# Antibody substitutions against formate dehydrogenase subunit delta

The target, formate dehydrogenase subunit delta from Spongiibacteraceae: MTNVTTNTLDSAEHLVRMANSIAENLRHGASSDSDAAQQVAHHLRRFWAGSMKTQLKQYVLAGGQGLSDVARQAIDLIG

The starting Fv, numbered sequentially along each chain: VH: EVQLQQSGTVLARPGASVKMSCEASGYGVSEDMIHWVKQRPGQGLEWIGAINLLDEEISYIQKFKGKAKLTAVTSTTSVYMELSSLTNEDSAVYYCTLDSHRTLSIYWGQGTLVTVSA VL: EIVLTQSPVTLSVTPGDSVSLSCRASRDVRSLLHWFQQTSHESPRLLIKYAKMLDSGIPSRFSGSGSGTDFTLSINSVETEDFGMYFCQQIHDTPDTFGGGTKLEIK

A model of the two together, with the target as the first chain:
């Protein structure tokens, strides 16, 4: 039996932690949560693979537990 | 801590190719983006392109499409840039940078000097 | 491509002076602009990210302001290690263009 790479690091939990970390860092320099969410959305659009963004959007549709308010707003902004 | 180690000085003739390396080390760097930047003596900084280490997606500025080729080694956080059809205008220091989405900081390698002369 | 225009090209000052460096973008880049310092023959380093956020380990005498198309890097009480080149970079649209730089030199 040949093991195909198990991609546990691509789980939604990993993506949530990454999104929250980005949101927390960008909030420090932002004038509002809305401004921070725009910067997070730009970061996600620019740097994240399409599959990662799709997984995170699906996670939000399923309830989005654990996402910070800024991260959730950003995910809504990327469509 | 994040560190970028670049390969050493290259002396090349016009028309040749050169391949240089950038090795990233540190926490979480396998999920970051590596950019390449050119700096000719006495001149500013010029963005060449980038590779996303997570999915290996690549982008180039138009000027360097067909001139530069970025690759990564699947099992490491090493990135390579190959420059082809070298001319004197390619003589420069080439930097790699790591754009960290965890720290939101940008880390620079020490640069690779490429000198093209007959 | 977004063009970044830095001014002045050269700024000559005495240690202890306070200075401001300008970066103007050809289009709205919101706050998606970074500032870098390059002293001597070393690699550039990040000073200010996202227009106004000080990077870790950067002295508080550095600050950034502005949004949209007009950005300023300020150095309060210039120190001898501050002399060198300063570059802005926008990350709003790929390619991530740099400004032409400002040289800060001792008078």
């Amino acid at each position: 039996m040949t093991n195909v790479t198990t991609n546990t690091l691509d789980s939604a939990e990993h993506l949530v932690r990454m999104a929250n970390s980005i949101a927390e860092n960008l909030r420090h320099g932002a004038s509002s949560d809305s401004d921070a969410a725009q910067q997070v959305a730009h970061h996600l659009r620019r740097f994240w693979a399409g599959s990662m963004k799709t997984q995170l959007k699906q996670y939000v549709l399923a309830g989005g537990q654990g996402l910070s308010d800024v991260a959730r707003q950003a995910i809504d902004l990327i469509g | 801590e994040v560190q970028l180690q670049q390969s050493g000085t290259v002396l090349a003739r016009p028309g040749a190719s050169v391949k240089m390396s950038c090795e990233a080390s540190g926490y979480g760097v396998s999920e970051d983006m590596i950019h390449w930047v050119k700096q000719r003596p006495g001149q500013g900084l010029e963005w060449i392109g980038a590779i996303n280490l997570l999915d290996e997606e690549i982008s180039y500025i138009q000027k360097f499409k067909g001139k530069a080729k970025l690759t990564a080694v699947t099992s490491t956080t090493s990135v390579y840039m190959e420059l082809s059809s070298l001319t004197n205008e390619d003589s420069a220091v080439y930097y790699c940078t790591l754009d960290s989405h965890r720290t939101l900081s940008i880390y620079w390698g020490q640069g690779t000097l490429v000198t093209v002369s007959a | 491509e977004i063009v970044l225009t830095q001014s002045p090209v050269t700024l000559s000052v005495t240690p202890g002076d306070s200075v401001s460096l300008s970066c103007r973008a050809s289009r709205d880049v919101r706050s998606l602009l970074h500032w870098f310092q390059q002293t001597s023959h070393e690699s550039p380093r990040l000073l200010i990210k996202y227009a106004k956020m000080l990077d870790s380990g950067i002295p508080s005498r550095f600050s950034g302001s502005g949004s949209g198309t007009d950005f300023t890097l300020s150095i309060n009480s210039v120190e001898t290690e501050d002399f060198g080149m300063y570059f802005c970079q926008q990350i709003h649209d790929t390619p991530d263009t740099f400004g032409g730089g400002t040289k800060l030199e001792i008078k």

All structures and binding effects here are computed predictions, and none has been measured.

## VL S31→R

If VL S31→R were the only difference from the starting design, would predicted binding remain the same? No, it would decrease. The CDR-L1 serine grazes target Q39, whereas the arginine mutant cannot be placed confidently. A long, charged side chain may fit poorly here.

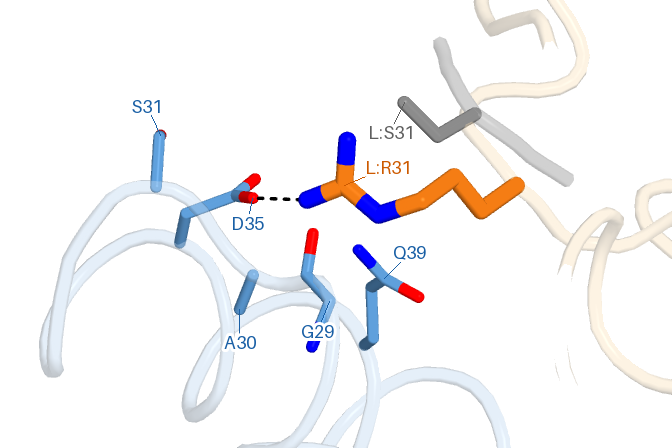
VL S31→R near target D35 and Q39, with the old side chain gray, the new one orange and target residues blue. Only one of the repeated predictions is pictured each time, with dashes for its possible hydrogen bonds; the text follows the consensus of the predictions, so the two can differ.

## VH R102→N

Should we expect VH R102→N to boost binding? No, expect little change. Either side chain at this CDR-H3 position only brushes target S21 and N25, suggesting that the charge contributes little. Neighboring VH H101 loses its packing against target H43 without apparent cost. The starting design remains the current lead.

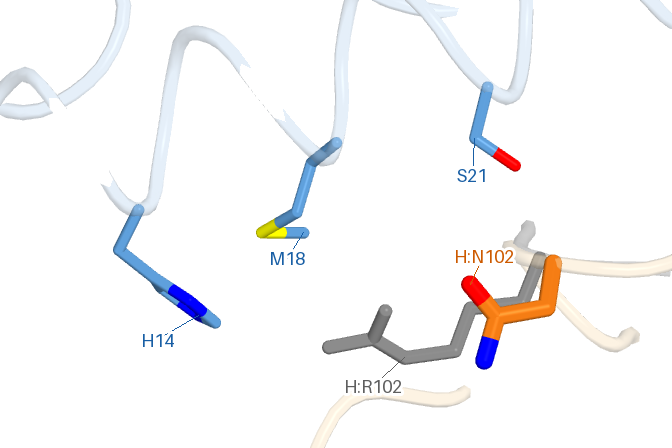
VH R102→N with target H14, M18 and S21.

## VL Y50→D

In what direction, if any, would VL Y50→D move predicted binding? Downward. The CDR-L2 tyrosine rests against target L26, and with aspartate no reliable pose emerges. A short, charged group is probably a poor replacement beside that leucine.

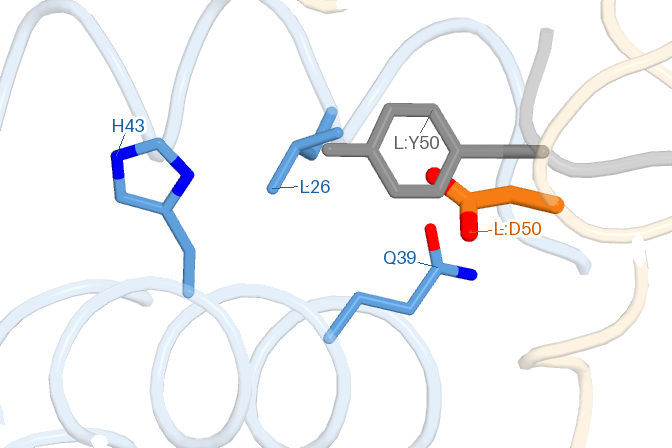
VL Y50→D with target L26, Q39 and H43.

## VL Y50→F

Would modelled binding hold steady with VL Y50→F? No, it would fall. Phenylalanine retains the ring that meets target L26, yet the pose becomes uncertain. The hydroxyl therefore seems to matter, although the tyrosine's contacts do not show why.

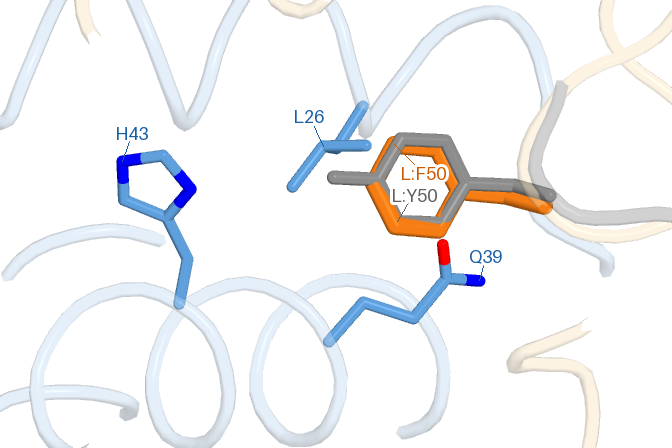
VL Y50→F with target L26, Q39 and H43.

## VL S31→A

Is VL S31→A likely to boost binding? No, the prediction stays about level. Alanine gives up serine's faint touch on target Q39, which apparently adds little at this stage. The current lead is unchanged.

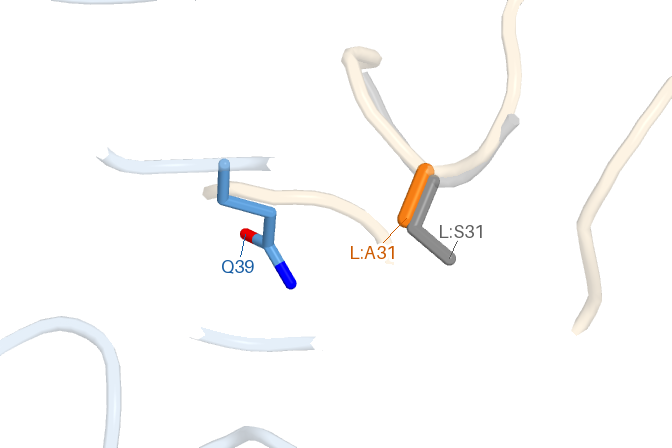
VL S31→A with target Q39.

## VH E31→K

Which way, if any, would VH E31→K shift predicted binding? Upward, and this mutant becomes the current lead. The CDR-H1 glutamate hydrogen-bonds to target H14, while lysine makes no lasting contact.

Elsewhere, VH D99 gains a salt bridge to target R46, VL I91 packs against that arginine, and VL R30 meets target Q38. VH H101 loses its packing with target M18 and H43, as does VH L104 with target N25. Removing the glutamate may let the antibody settle more favorably around target R46.

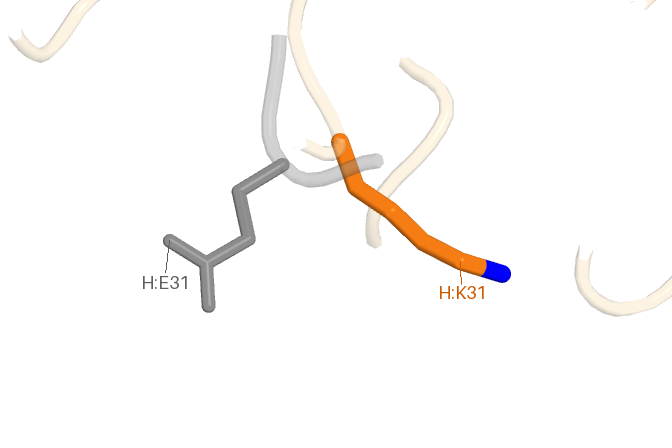
VH E31→K, with the old binder laid onto the new pose and no target residue close enough to draw.

## VL L32→F

If VL L32→F were the only difference from the current lead, would predicted binding be the same? No, it would drop sharply. The CDR-L1 leucine lies against target H42, but the phenylalanine mutant has no dependable pose. The site seems to need leucine's shape as well as its hydrophobicity.

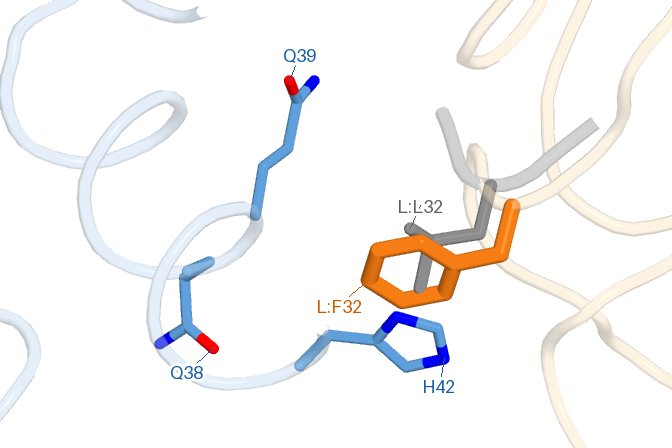
VL L32→F with target Q38, Q39 and H42.

## VH H101→S

Should we expect a boost from VH H101→S? Yes, one is predicted, and the substitution is carried forward. Serine preserves the CDR-H3 histidine's packing against target F47 and adds a backbone hydrogen bond to target H43, though VL I91 stops packing against target R46. The smaller side chain may let the loop sit more comfortably against the helix.

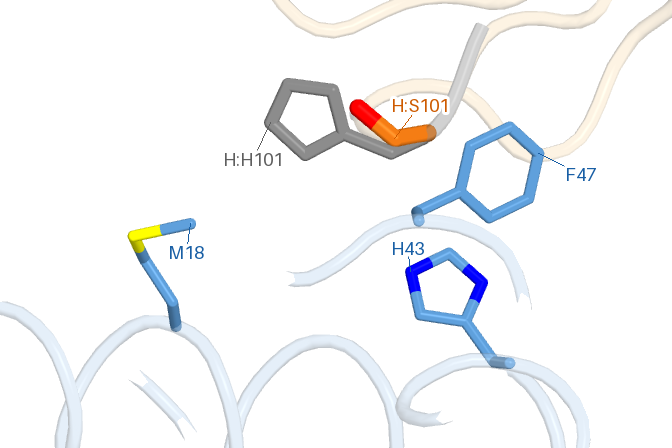
VH H101→S with target M18, H43 and F47.

## VL R30→L

In what direction, if any, would VL R30→L move computed binding? It stays roughly put, so arginine is retained. Both residues lean on target Q38 from CDR-L1, suggesting that this contact needs no charge. Meanwhile, VL K52 takes over from VL M53 against target G29.

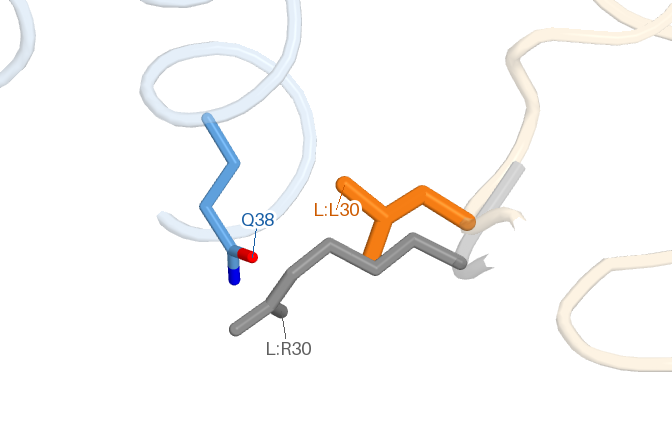
VL R30→L with target Q38.

## VH G28→D

Would VH G28→D leave predicted binding unchanged? No, it would increase, making this mutant the current lead. Neither glycine nor aspartate at this CDR-H1 position steadily touches the target. On the other chain, VL S31 gains hydrogen bonds to target D35 and Q39. The effect appears indirect, and the contacts do not reveal how it arises.

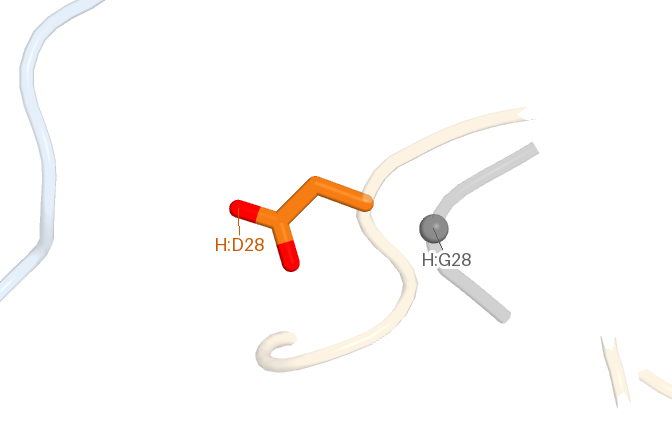
VH G28→D, with no target residue close enough to draw.

## VH K31→F

Should VH K31→F be expected to strengthen binding? No, expect about the same, and lysine stays. Lysine merely skims target F47, whereas phenylalanine packs against target M18 and M52. VL I91 also regains its packing with target R46.

However, hydrogen bonds disappear between VH H35 and target R46, and between VL S31 and target D35 and Q39. These losses may cancel the added hydrophobic contact.

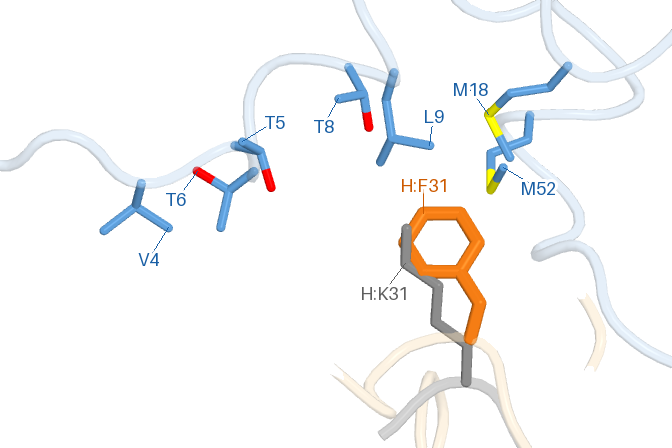
VH K31→F with nearby target residues, including L9, M18 and M52.

## VH S100→L

Where, if anywhere, would VH S100→L take predicted binding? Steeply downward. The serine makes only glancing contact with target F47, yet leucine leaves the complex without a trustworthy pose. Its bulk may crowd the interface or distort CDR-H3.

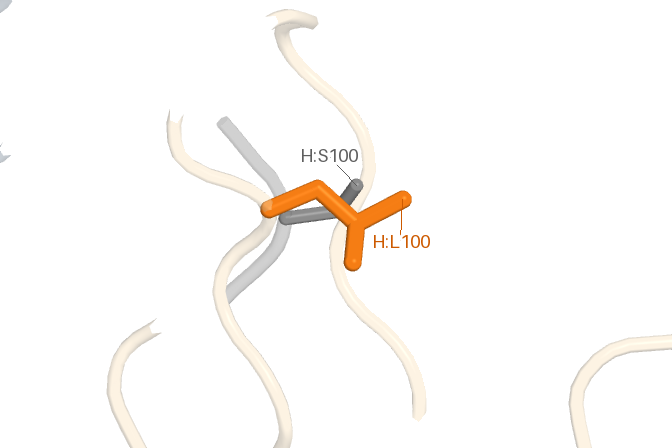
VH S100→L laid onto the earlier design's pose, with no target residue close enough to draw.

## VL D96→G

With VL D96→G as the sole change, would modelled binding stay the same? No, it would decrease greatly. The CDR-L3 aspartate forms a salt bridge with target R46. Glycine cannot supply that charge, and the pose is no longer reliable. The pairing probably anchors the complex, though added loop flexibility could also hurt.

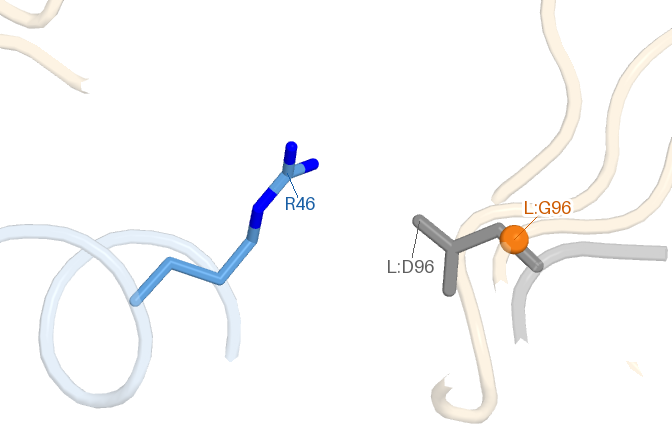
VL D96→G with target R46.

## VL K52→Y

Should we expect VL K52→Y to improve binding? No, expect a decline. From CDR-L2, lysine just reaches target G29 and S31. Tyrosine packs against target G29 and A30 and hydrogen-bonds to target Q39 and the backbone of target L26. But VL S31 loses its hydrogen bonds to target D35 and Q39, so the new contacts may displace more useful ones.

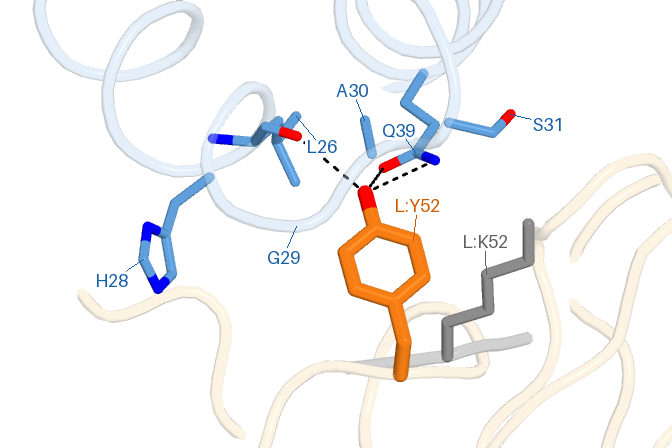
VL K52→Y with target L26, G29, A30, S31 and Q39.

## VH S101→H

In what direction, if any, would VH S101→H move predicted binding? Downward, by a wide margin. The restored histidine packs against target F47 just as serine does, but VL S31 loses its hydrogen bond to target Q39. That loss alone may not explain so large a fall, but the reversal supports a preference for a small residue here.

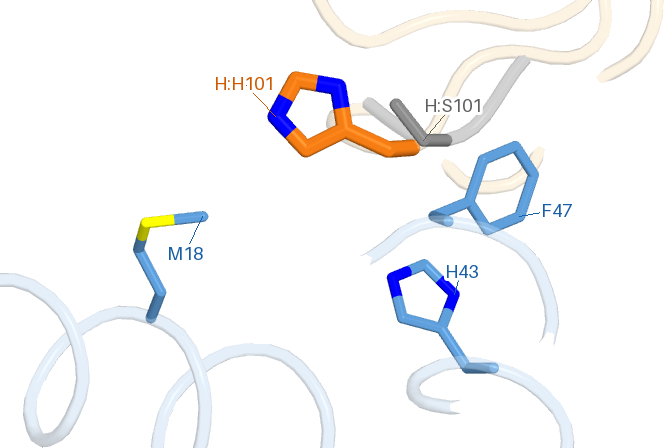
VH S101→H with target M18, H43 and F47.

## VL S31→T

If only VL S31→T were changed, would predicted binding remain level? No, it would rise, and the mutant becomes the current lead. Threonine keeps the hydrogen bond to target Q39 and trades the one to target D35 for packing. Its extra methyl group plausibly fills space while leaving the hydroxyl available.

Target R46 also changes partners. It gains hydrogen bonds from VL T94 and the VL I91 backbone, while losing its hydrogen bond with VH H35 and its salt bridge with VH D99.

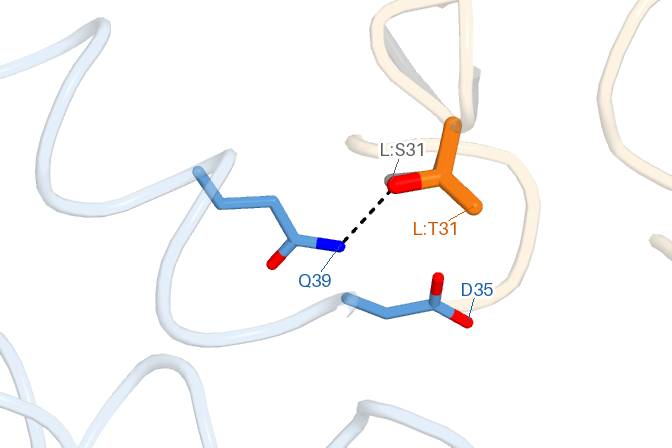
VL S31→T with target D35 and Q39.

## VL L32→Q

Is a boost in binding likely from VL L32→Q? No, a large decline is predicted. Leucine packs against target Q39 and H42, whereas glutamine keeps only the latter. Packing is also lost between VL T31 and target D35, and between VH M33 and target R46.

VL I91 swaps its backbone hydrogen bond to target R46 for packing, VH D99 regains its salt bridge, and VH K31 meets target M18, evidently without compensating. As with phenylalanine, the likely problem is losing leucine's particular nonpolar fit.

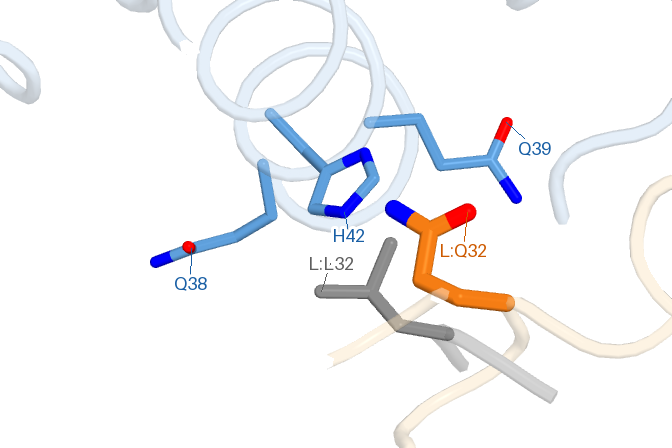
VL L32→Q with target Q38, Q39 and H42.

## The resulting design

The best design overall carries VH G28→D/E31→K/H101→S and VL S31→T. It is predicted to bind far better than the starting Fv, with a confidently modelled interface.

Its sequence: VH: EVQLQQSGTVLARPGASVKMSCEASGYDVSKDMIHWVKQRPGQGLEWIGAINLLDEEISYIQKFKGKAKLTAVTSTTSVYMELSSLTNEDSAVYYCTLDSSRTLSIYWGQGTLVTVSA VL: EIVLTQSPVTLSVTPGDSVSLSCRASRDVRTLLHWFQQTSHESPRLLIKYAKMLDSGIPSRFSGSGSGTDFTLSINSVETEDFGMYFCQQIHDTPDTFGGGTKLEIK

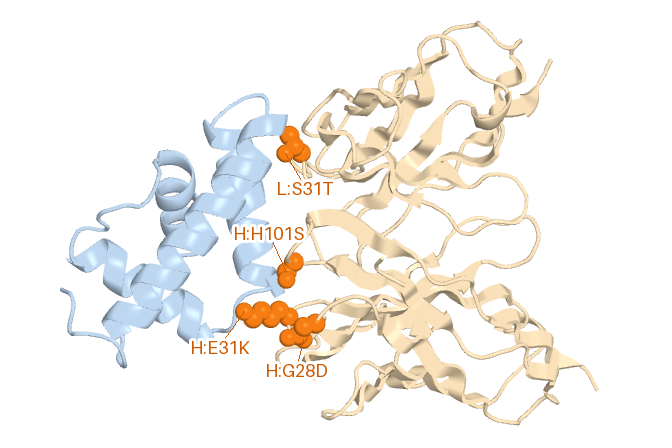
The final complex, with the target pale blue, the binder pale orange and side chains that differ from the start as orange spheres.

## What this target wants from a binder

The predictions favor a binder that grips the target's helical surface at L26, Q39, H42, R46 and F47. Target R46 calls for an acidic partner at VL D96, supported by hydrogen bonds from VL T94 and the VL I91 backbone. Target Q39 and H42 favor leucine at VL 32, with the small, hydroxyl-bearing VL T31 beside target D35 and Q39. Target L26 favors tyrosine at VL 50, hydroxyl included.

Near target F47, where VH M33 and D99 also pack, the models prefer small residues at VH 100 and 101. Aspartate at VH 28 and replacement of glutamate at VH 31 seem to help indirectly, while VH 102 and VL 30 tolerate the uncharged replacements tried.

The predictions argue against removing the charge at VL 96, replacing VL L32 or Y50, or adding large side chains at VH 100, VH 101 or VL 31. They also disfavor tyrosine at VL 52, where extra contacts come at the expense of existing hydrogen bonds.